# Substitutions in a nanobody against a four-helix bundle

How does a binder cover a hydrophobic patch surrounded by acids and amides? Burying the patch releases water favorably, but any polar group buried along with it needs a new partner. This was the problem posed by the target, a four-helix bundle protein from Pseudomonadota, to a 123-residue nanobody.

Target sequence: MESYRSLLVWQKAVDFAVLIYQLTAAFPKHEVYGIVSQMQRAVVSIPSNIAEGKERQSDRDFARFLAIALGSLAELETQLLIAQRLGYLDEFDWQEATAQADEIGKMLRSLHKKLNNSN

Starting nanobody: EVQLVESGGGLVQPGGSLRLSCAASGFIFSLYYMSWVRQAPGKGLEWVATISRTGNTKDYVDSVQGRFTISRDNAKKSLYLQMNSLRAEDTAVYYCARGRIRGPRRNPELDKRGQGTLVTVSS

The predicted pose of the binder on its target:
Amino acid sequence: MESYRSLLVWQKAVDFAVLIYQLTAAFPKHEVYGIVSQMQRAVVSIPSNIAEGKERQSDRDFARFLAIALGSLAELETQLLIAQRLGYLDEFDWQEATAQADEIGKMLRSLHKKLNNSN
Amino acid sequence: EVQLVESGGGLVQPGGSLRLSCAASGFIFSLYYMSWVRQAPGKGLEWVATISRTGNTKDYVDSVQGRFTISRDNAKKSLYLQMNSLRAEDTAVYYCARGRIRGPRRNPELDKRGQGTLVTVSS
Repeated sequence: MESYRSLLVWQKAVDFAVLIYQLTAAFPKHEVYGIVSQMQRAVVSIPSNIAEGKERQSDRDFARFLAIALGSLAELETQLLIAQRLGYLDEFDWQEATAQADEIGKMLRSLHKKLNNSN
Repeated sequence: EVQLVESGGGLVQPGGSLRLSCAASGFIFSLYYMSWVRQAPGKGLEWVATISRTGNTKDYVDSVQGRFTISRDNAKKSLYLQMNSLRAEDTAVYYCARGRIRGPRRNPELDKRGQGTLVTVSS
């Protein structure tokens, strides 16, 4: 399939969302409507915006949605740090989440730069 | 349905080695942490090791650190435990389990473990 589904960054962002849901399922129950809800919303937004941008008819629109996805990633990275400092993520889980966030961030920034350079 | 099938157990002398395998089906194997747990006769379940989705991060209970190595092959949907320098205290039924068992997420997937494979370490 040649749509957004063939983009590696989209595939990795979907898998990252699954990881965040798995990790936040173990957070304290009092966070269900707190940081858990916020993290899950932020992480779902990443692949959603990649997909929406790819379906637009211009590179300019695609770049704009990639910028939104990057913003959601930054929000999630902040929330991961907060969760780590609250003791909700141990070192094993922290390393897994931050490694995947870093990889997706590099891919998004590279693609975003490529689209802006071709304007 | 989720299925996990352990194999490779047996009788081994102290200091010996065994390699356990776990065949997984019924879920997207590459999206899950995988763990080994064990149950010695008359005891509760003890977490042994966990491996990340890509295999790059591994964690072990202190008593097996340096002797056991967890690994996975996502293409074959298989989980492994290489057990070296075996001791009598390692005698147990070993189960593979989906997910992280030790830490904040312990026990959410224990109902999905396999039938187990018996490891007996005796002279």

Every structure and outcome here came from computation, with nothing measured in a laboratory. Residues are numbered sequentially along each chain, not by an antibody scheme, and all substitutions were in the binder.

The patch comprised target Leu19, Leu23 and Phe92. Binder Tyr33, in the first binding loop (CDR1), lay across it and hydrogen-bonded to target Asp93. From CDR2, Thr50, Ser52, Thr57 and Asp59 gathered around target Phe92, while Arg100 of CDR3 formed salt bridges with target Asp90 and Asp93. Each variant was built from and compared with the working design, meaning the best design so far.

## Tryptophan in place of Ser52

Consider tryptophan in place of Ser52, which was predicted to worsen binding greatly. The small serine had rested against target Phe92, whereas the variant could not be placed on the target with confidence. An indole ring can pair well with phenylalanine, but here it probably lacked room. The starting design was kept.

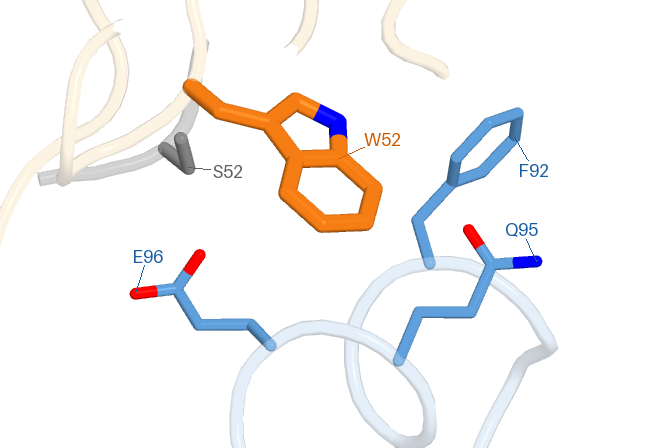
Tryptophan (orange) in place of Ser52 (gray), with target Phe92, Gln95 and Glu96 (blue). Dashes in these pictures mark polar contacts in a single prediction; the text follows the consensus of the predictions, so the two can differ.

## Lysine in place of Tyr32, leucine in place of Ser52, histidine in place of Thr57

With these three substitutions applied, predicted binding was sharply reduced. Binder Ser52 and Thr57 had both touched target Phe92, while Tyr32 in CDR1 only grazed target Gln22. No reliable complex emerged, and the variant was dropped. Crowding around the phenylalanine was plausible, although no single substitution could be blamed.

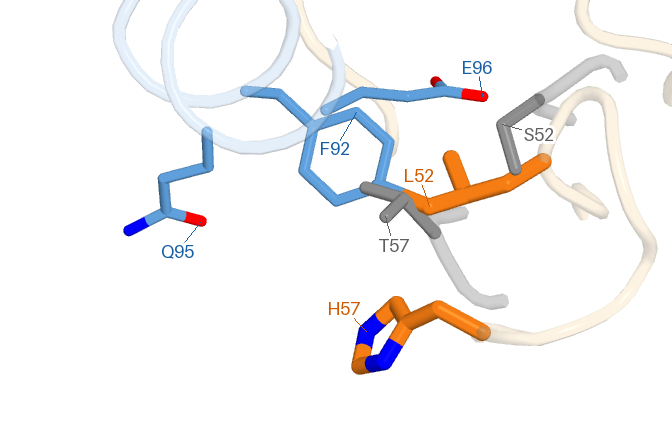
Leucine in place of Ser52 and histidine in place of Thr57, with target Phe92, Gln95 and Glu96.

## Tyrosine in place of Leu31, tryptophan in place of Ser52, tyrosine in place of Arg105

The computed verdict on this combination was strongly affinity-reducing, and it was discarded. Binder Leu31 had contacted target Asp15 and Gln22, and Arg105 in CDR3 had no lasting partner. The variant's placement was uncertain. Tryptophan at binder position 52 had already produced this result alone, so little could be learned about either tyrosine.

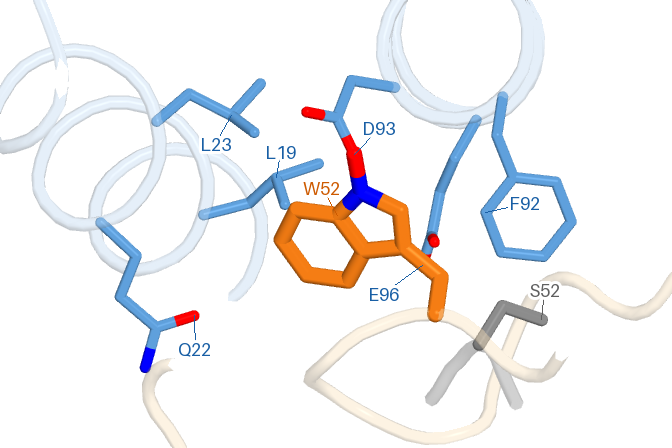
Tryptophan in place of Ser52, with target residues including Leu19, Phe92 and Glu96.

## Serine in place of Arg53

Binding was next examined for serine in place of Arg53, and the prediction was a large gain over the working design. The CDR2 arginine had looked useful: it formed a salt bridge with target Glu96, leaned on target Leu19, and hydrogen-bonded to the target's Gln100 and Asp15 backbone. Serine merely brushed target Glu96 and Gln100.

However, binder Leu31 now reached target Val18, and binder Thr54 gained a hydrogen bond to target Glu96 and contact with target Gln100. The long arginine may have kept its neighbors from settling against the helices, a reminder that a well-connected residue can still be a liability. This variant became the working design.

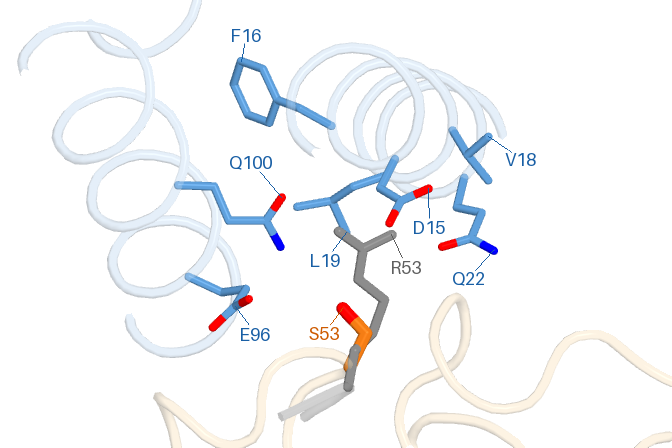
Serine in place of Arg53, with target residues including Asp15, Leu19, Glu96 and Gln100.

## Phenylalanine in place of Ser53, glycine in place of Arg102, phenylalanine in place of Pro104

Once these substitutions were made, the modelled interaction was badly undermined. Binder Phe53 met target Leu19 and Gln22, binder Phe104 found a new contact with target Asp90, and binder position 102 still lacked a steady partner. Meanwhile, binder Tyr33 lost its packing against target Glu96, and binder Thr54 lost its recent gains. Renewed bulk at position 53 was a likely cause, though the CDR3 changes could have contributed. None was kept.

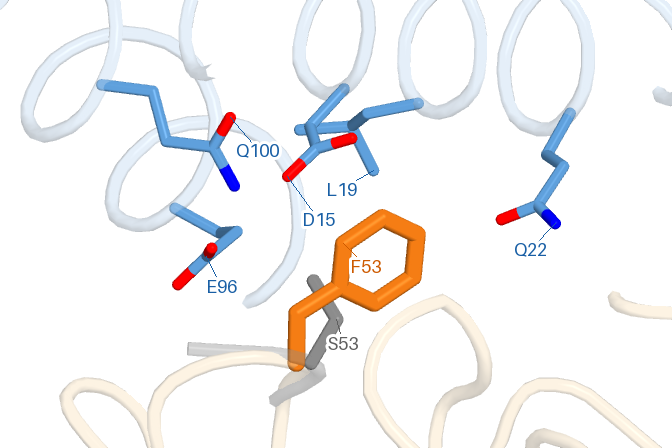
Phenylalanine in place of Ser53, with target Asp15, Leu19, Gln22, Glu96 and Gln100.

## Lysine in place of Ser52

Consider lysine in place of Ser52, which was expected to make binding far worse. In the working design, this serine sat against target Phe92 and Glu96 and hydrogen-bonded to the latter. Lysine offered a complementary charge, yet gave no dependable arrangement of the complex. As with tryptophan, the space seemed too tight, and serine stayed.

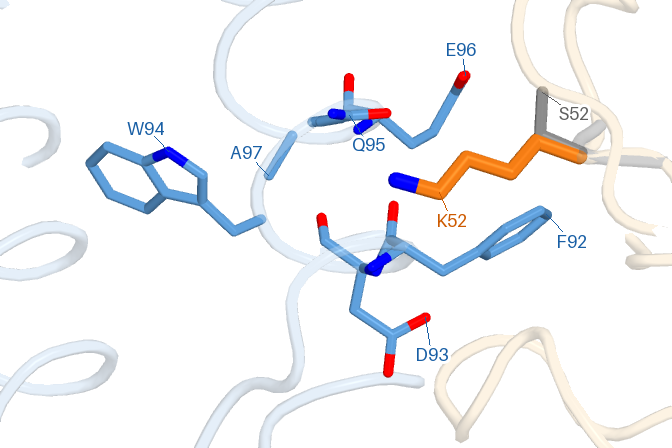
Lysine in place of Ser52, laid onto the earlier design's pose, with target residues including Phe92, Asp93 and Glu96.

## Methionine in place of Leu31

With methionine in place of Leu31, predicted binding was reduced. Leucine had touched target Asp15 and Val18 while its backbone hydrogen-bonded to target Gln22. Methionine kept only the valine contact. Branched leucine, which was retained, perhaps seated CDR1 better than a flexible, unbranched chain could.

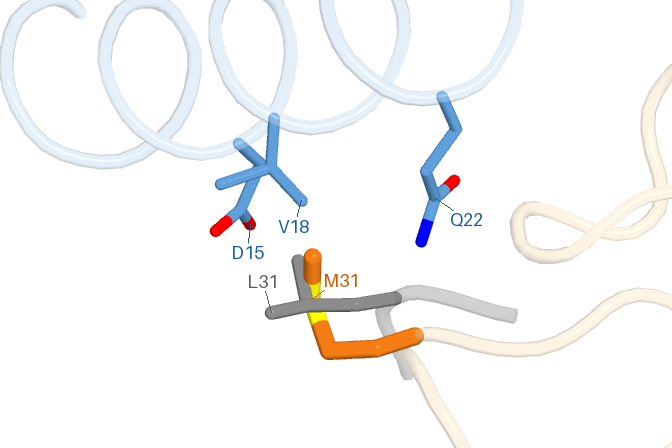
Methionine in place of Leu31, with target Asp15, Val18 and Gln22.

## Valine in place of Thr57

The computed verdict on valine in place of Thr57 was affinity-enhancing. Threonine had touched target Phe92 and hydrogen-bonded to target Glu96. Exchanging its hydroxyl for a methyl removed that bond but extended the packing across target Phe92, Gln95 and Glu96. The glutamate also gained hydrogen bonds from binder Ser53 and the backbone of binder Thr54, which now packed against it too. CDR2 apparently gained nonpolar contact while keeping the carboxylate satisfied. Valine joined the working design.

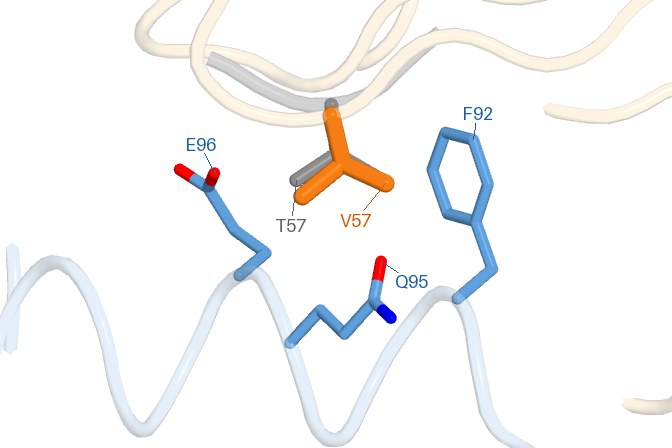
Valine in place of Thr57, with target Phe92, Gln95 and Glu96.

## Serine in place of Thr54

When binding was examined for serine in place of Thr54, the prediction was rough parity with the working design. Serine preserved the side-chain and backbone hydrogen bonds to target Glu96 but gave up packing against target Glu96 and Gln100. This suggested that the bonds mattered more than threonine's methyl group. Threonine remained.

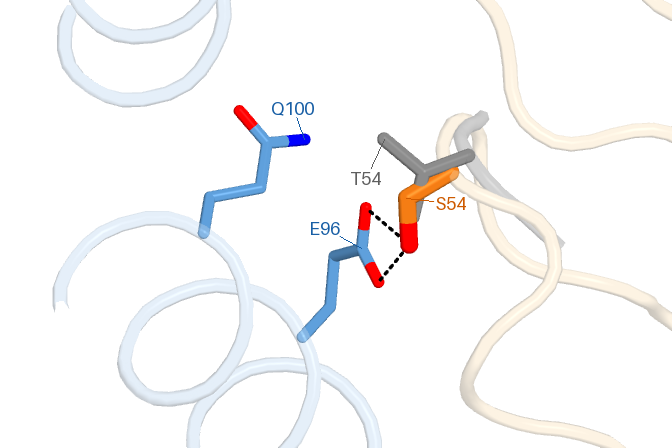
Serine in place of Thr54, with target Glu96 and Gln100.

## Phenylalanine in place of Tyr33 and of Ile51, asparagine in place of Arg100

Once these three substitutions were made, the predicted interaction was severely weakened, with no trustworthy binding geometry. They removed both the tyrosine hydroxyl that had bonded to target Asp93 and the positive charge that had paired with target Asp90 and Asp93. Binder Ile51 had only skimmed target Phe92. Leaving the acids without partners could explain the loss, but the effects were not separable, and the variant was rejected.

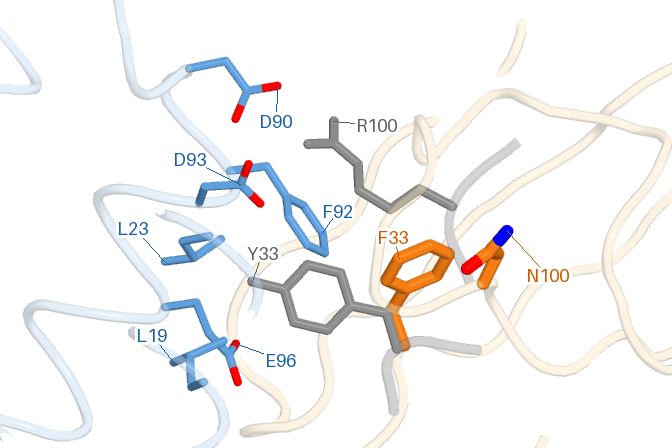
Phenylalanine in place of Tyr33 and asparagine in place of Arg100, with target residues including Asp90, Phe92 and Asp93.

## Proline in place of Val57

Consider proline in place of Val57, which greatly worsened modelled binding. Proline still touched target Phe92 and Gln95 but no longer Glu96. Binder Thr54 also lost its backbone bond to that glutamate and its packing against the target. Proline restricts the backbone and lacks an amide hydrogen, so it may have reshaped CDR2. Valine was kept.

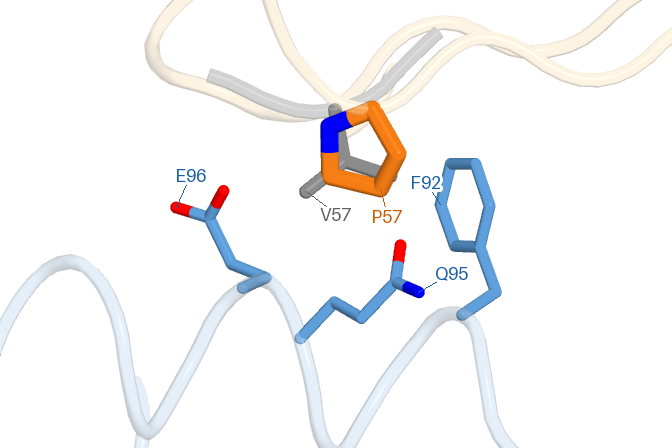
Proline in place of Val57, with target Phe92, Gln95 and Glu96.

## Isoleucine in place of Leu31, phenylalanine in place of Tyr33 and of Ile51

With these substitutions applied, predicted binding fell steeply, and the variant was set aside. No convincing complex remained in which to trace contacts. Both phenylalanines had appeared in an earlier losing variant, and this time binder Arg100 was intact. Suspicion therefore fell on the missing hydroxyl bond to target Asp93 or on bulk at binder position 51, although isoleucine might also have fitted poorly against target Asp15 and Val18.

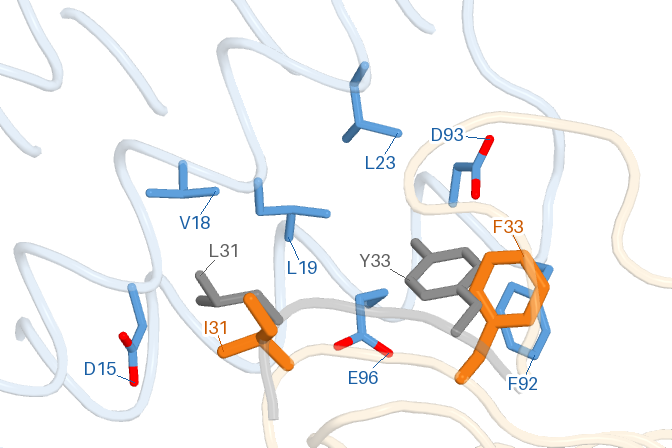
Phenylalanine in place of Tyr33 and isoleucine in place of Leu31, with target residues including Asp15, Val18, Leu19 and Asp93.

## Arginine in place of Ser30, threonine in place of Lys58, proline in place of Ile101

The computed verdict on this trio was affinity-enhancing. Ser30 in CDR1 had lacked a steady partner, whereas arginine lay against target Asp15 and formed a salt bridge with it. Binder position 58 only grazed target Phe92 before and after, and position 101 in CDR3 made no lasting contact in either form. The salt bridge was the most visible explanation, but it was not tested alone, and proline might have stiffened its loop. All three entered the working design.

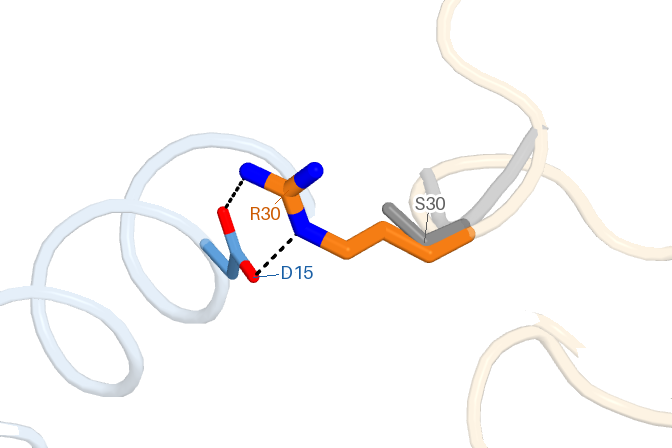
Arginine in place of Ser30, with target Asp15.

## Serine in place of Tyr32, lysine in place of Ser53, histidine in place of Asn56

Binding was examined for this triple variant, and the prediction was a large loss relative to the working design. Binder position 53 traded serine's hydrogen bond to target Glu96 for lysine's contacts with target Leu19 and Gln22. Binder Ser32 lost tyrosine's faint contact, while binder His56 touched target Ala99 as asparagine had.

Elsewhere, binder Leu31 lost its backbone bond to target Gln22, and binder Tyr33 its packing against target Leu19 and Glu96. A new salt bridge from binder Arg102 to target Asp90 evidently did not compensate, and the variant was dropped.

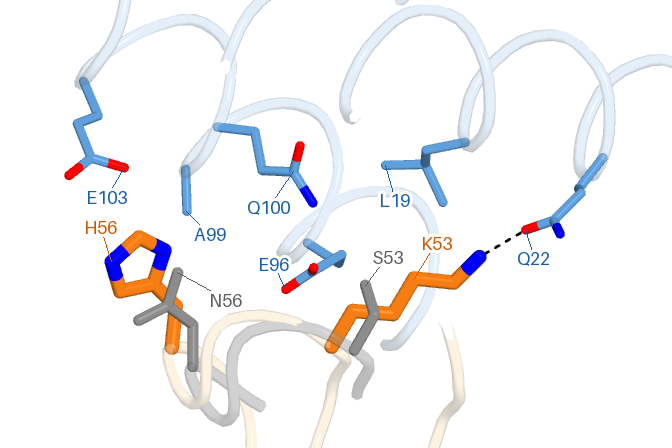
Lysine in place of Ser53 and histidine in place of Asn56, with target residues including Leu19, Gln22, Glu96 and Ala99.

## Lysine in place of Ser53

Once lysine alone stood in place of Ser53, the modelled interaction was heavily undermined. Its backbone bonded to target Glu96, but it again engaged target Leu19 and Gln22, while binder Tyr33 and Leu31 lost their respective contacts with those residues. Arginine, phenylalanine and lysine at this position had all reached target Leu19, suggesting that large side chains here interfered with the seating of neighboring residues. Serine stayed.

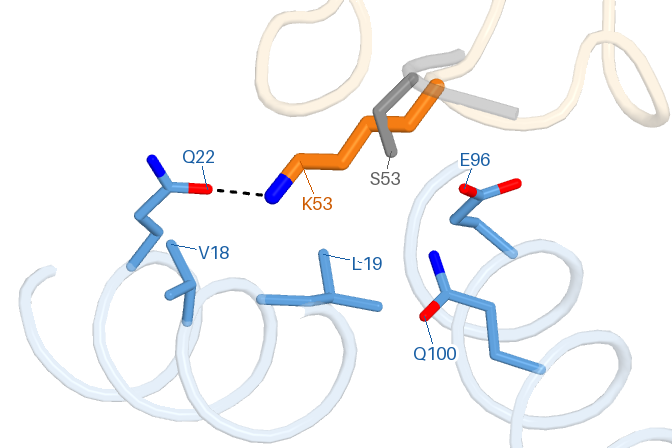
Lysine in place of Ser53, with target Val18, Leu19, Gln22, Glu96 and Gln100.

## Lysine in place of Thr58

Consider lysine in place of Thr58, a reversion that left predicted binding about the same. Either residue made only glancing contact with target Phe92. The earlier three-part gain therefore probably came from binder Arg30, Pro101 or both. Threonine was retained.

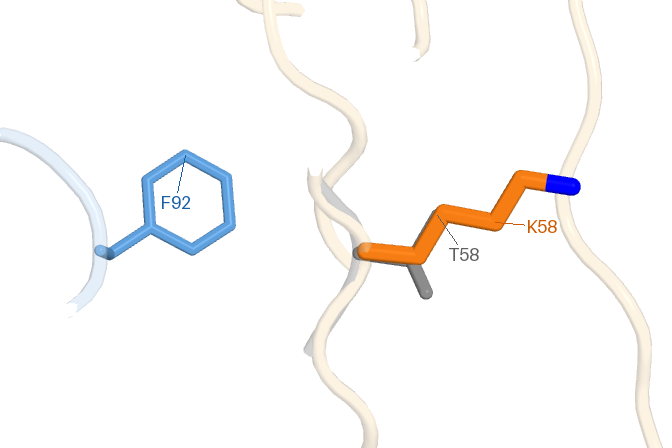
Lysine in place of Thr58, with target Phe92.

## The final design and what the predictions favored

The best design carried arginine in place of Ser30, serine in place of Arg53, valine in place of Thr57, threonine in place of Lys58 and proline in place of Ile101. It was predicted to bind far better than the starting nanobody, through a confidently modelled interface.

Final sequence: EVQLVESGGGLVQPGGSLRLSCAASGFIFRLYYMSWVRQAPGKGLEWVATISSTGNVTDYVDSVQGRFTISRDNAKKSLYLQMNSLRAEDTAVYYCARGRPRGPRRNPELDKRGQGTLVTVSS

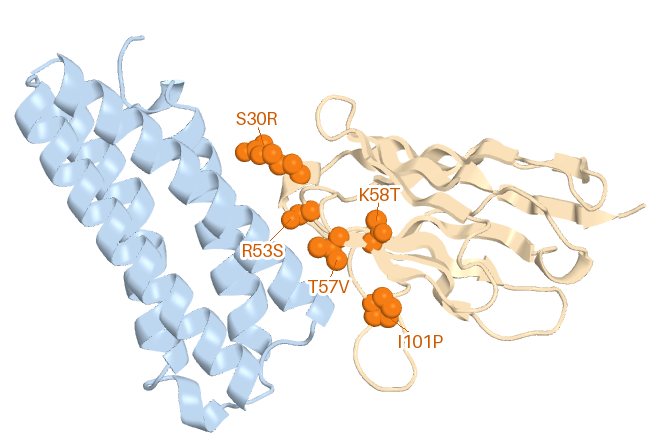
The whole final complex, with the target pale blue, the binder pale orange and side chains that differ from the start as orange spheres.

The predictions favored a binder that covered the target's Leu19 and Phe92 while supplying partners to the surrounding acids. Binder Tyr33 did both, and binder Arg30, Arg100 and Arg102 paired with the target's aspartates, although none of these contributions was isolated. Leucine was preferred to methionine at binder position 31. Around target Phe92 and Glu96, the favored CDR2 was compact, with serine at 52 and 53, threonine or serine at 54, and valine at 57, while position 58 accepted lysine or threonine.

The predictions argued against large side chains at binder positions 52 and 53, proline at 57, and combinations placing phenylalanine at both 33 and 51. Positive charge suited the target's aspartates, but beside target Glu96, small hydroxyl-bearing residues were favored over lysine or arginine.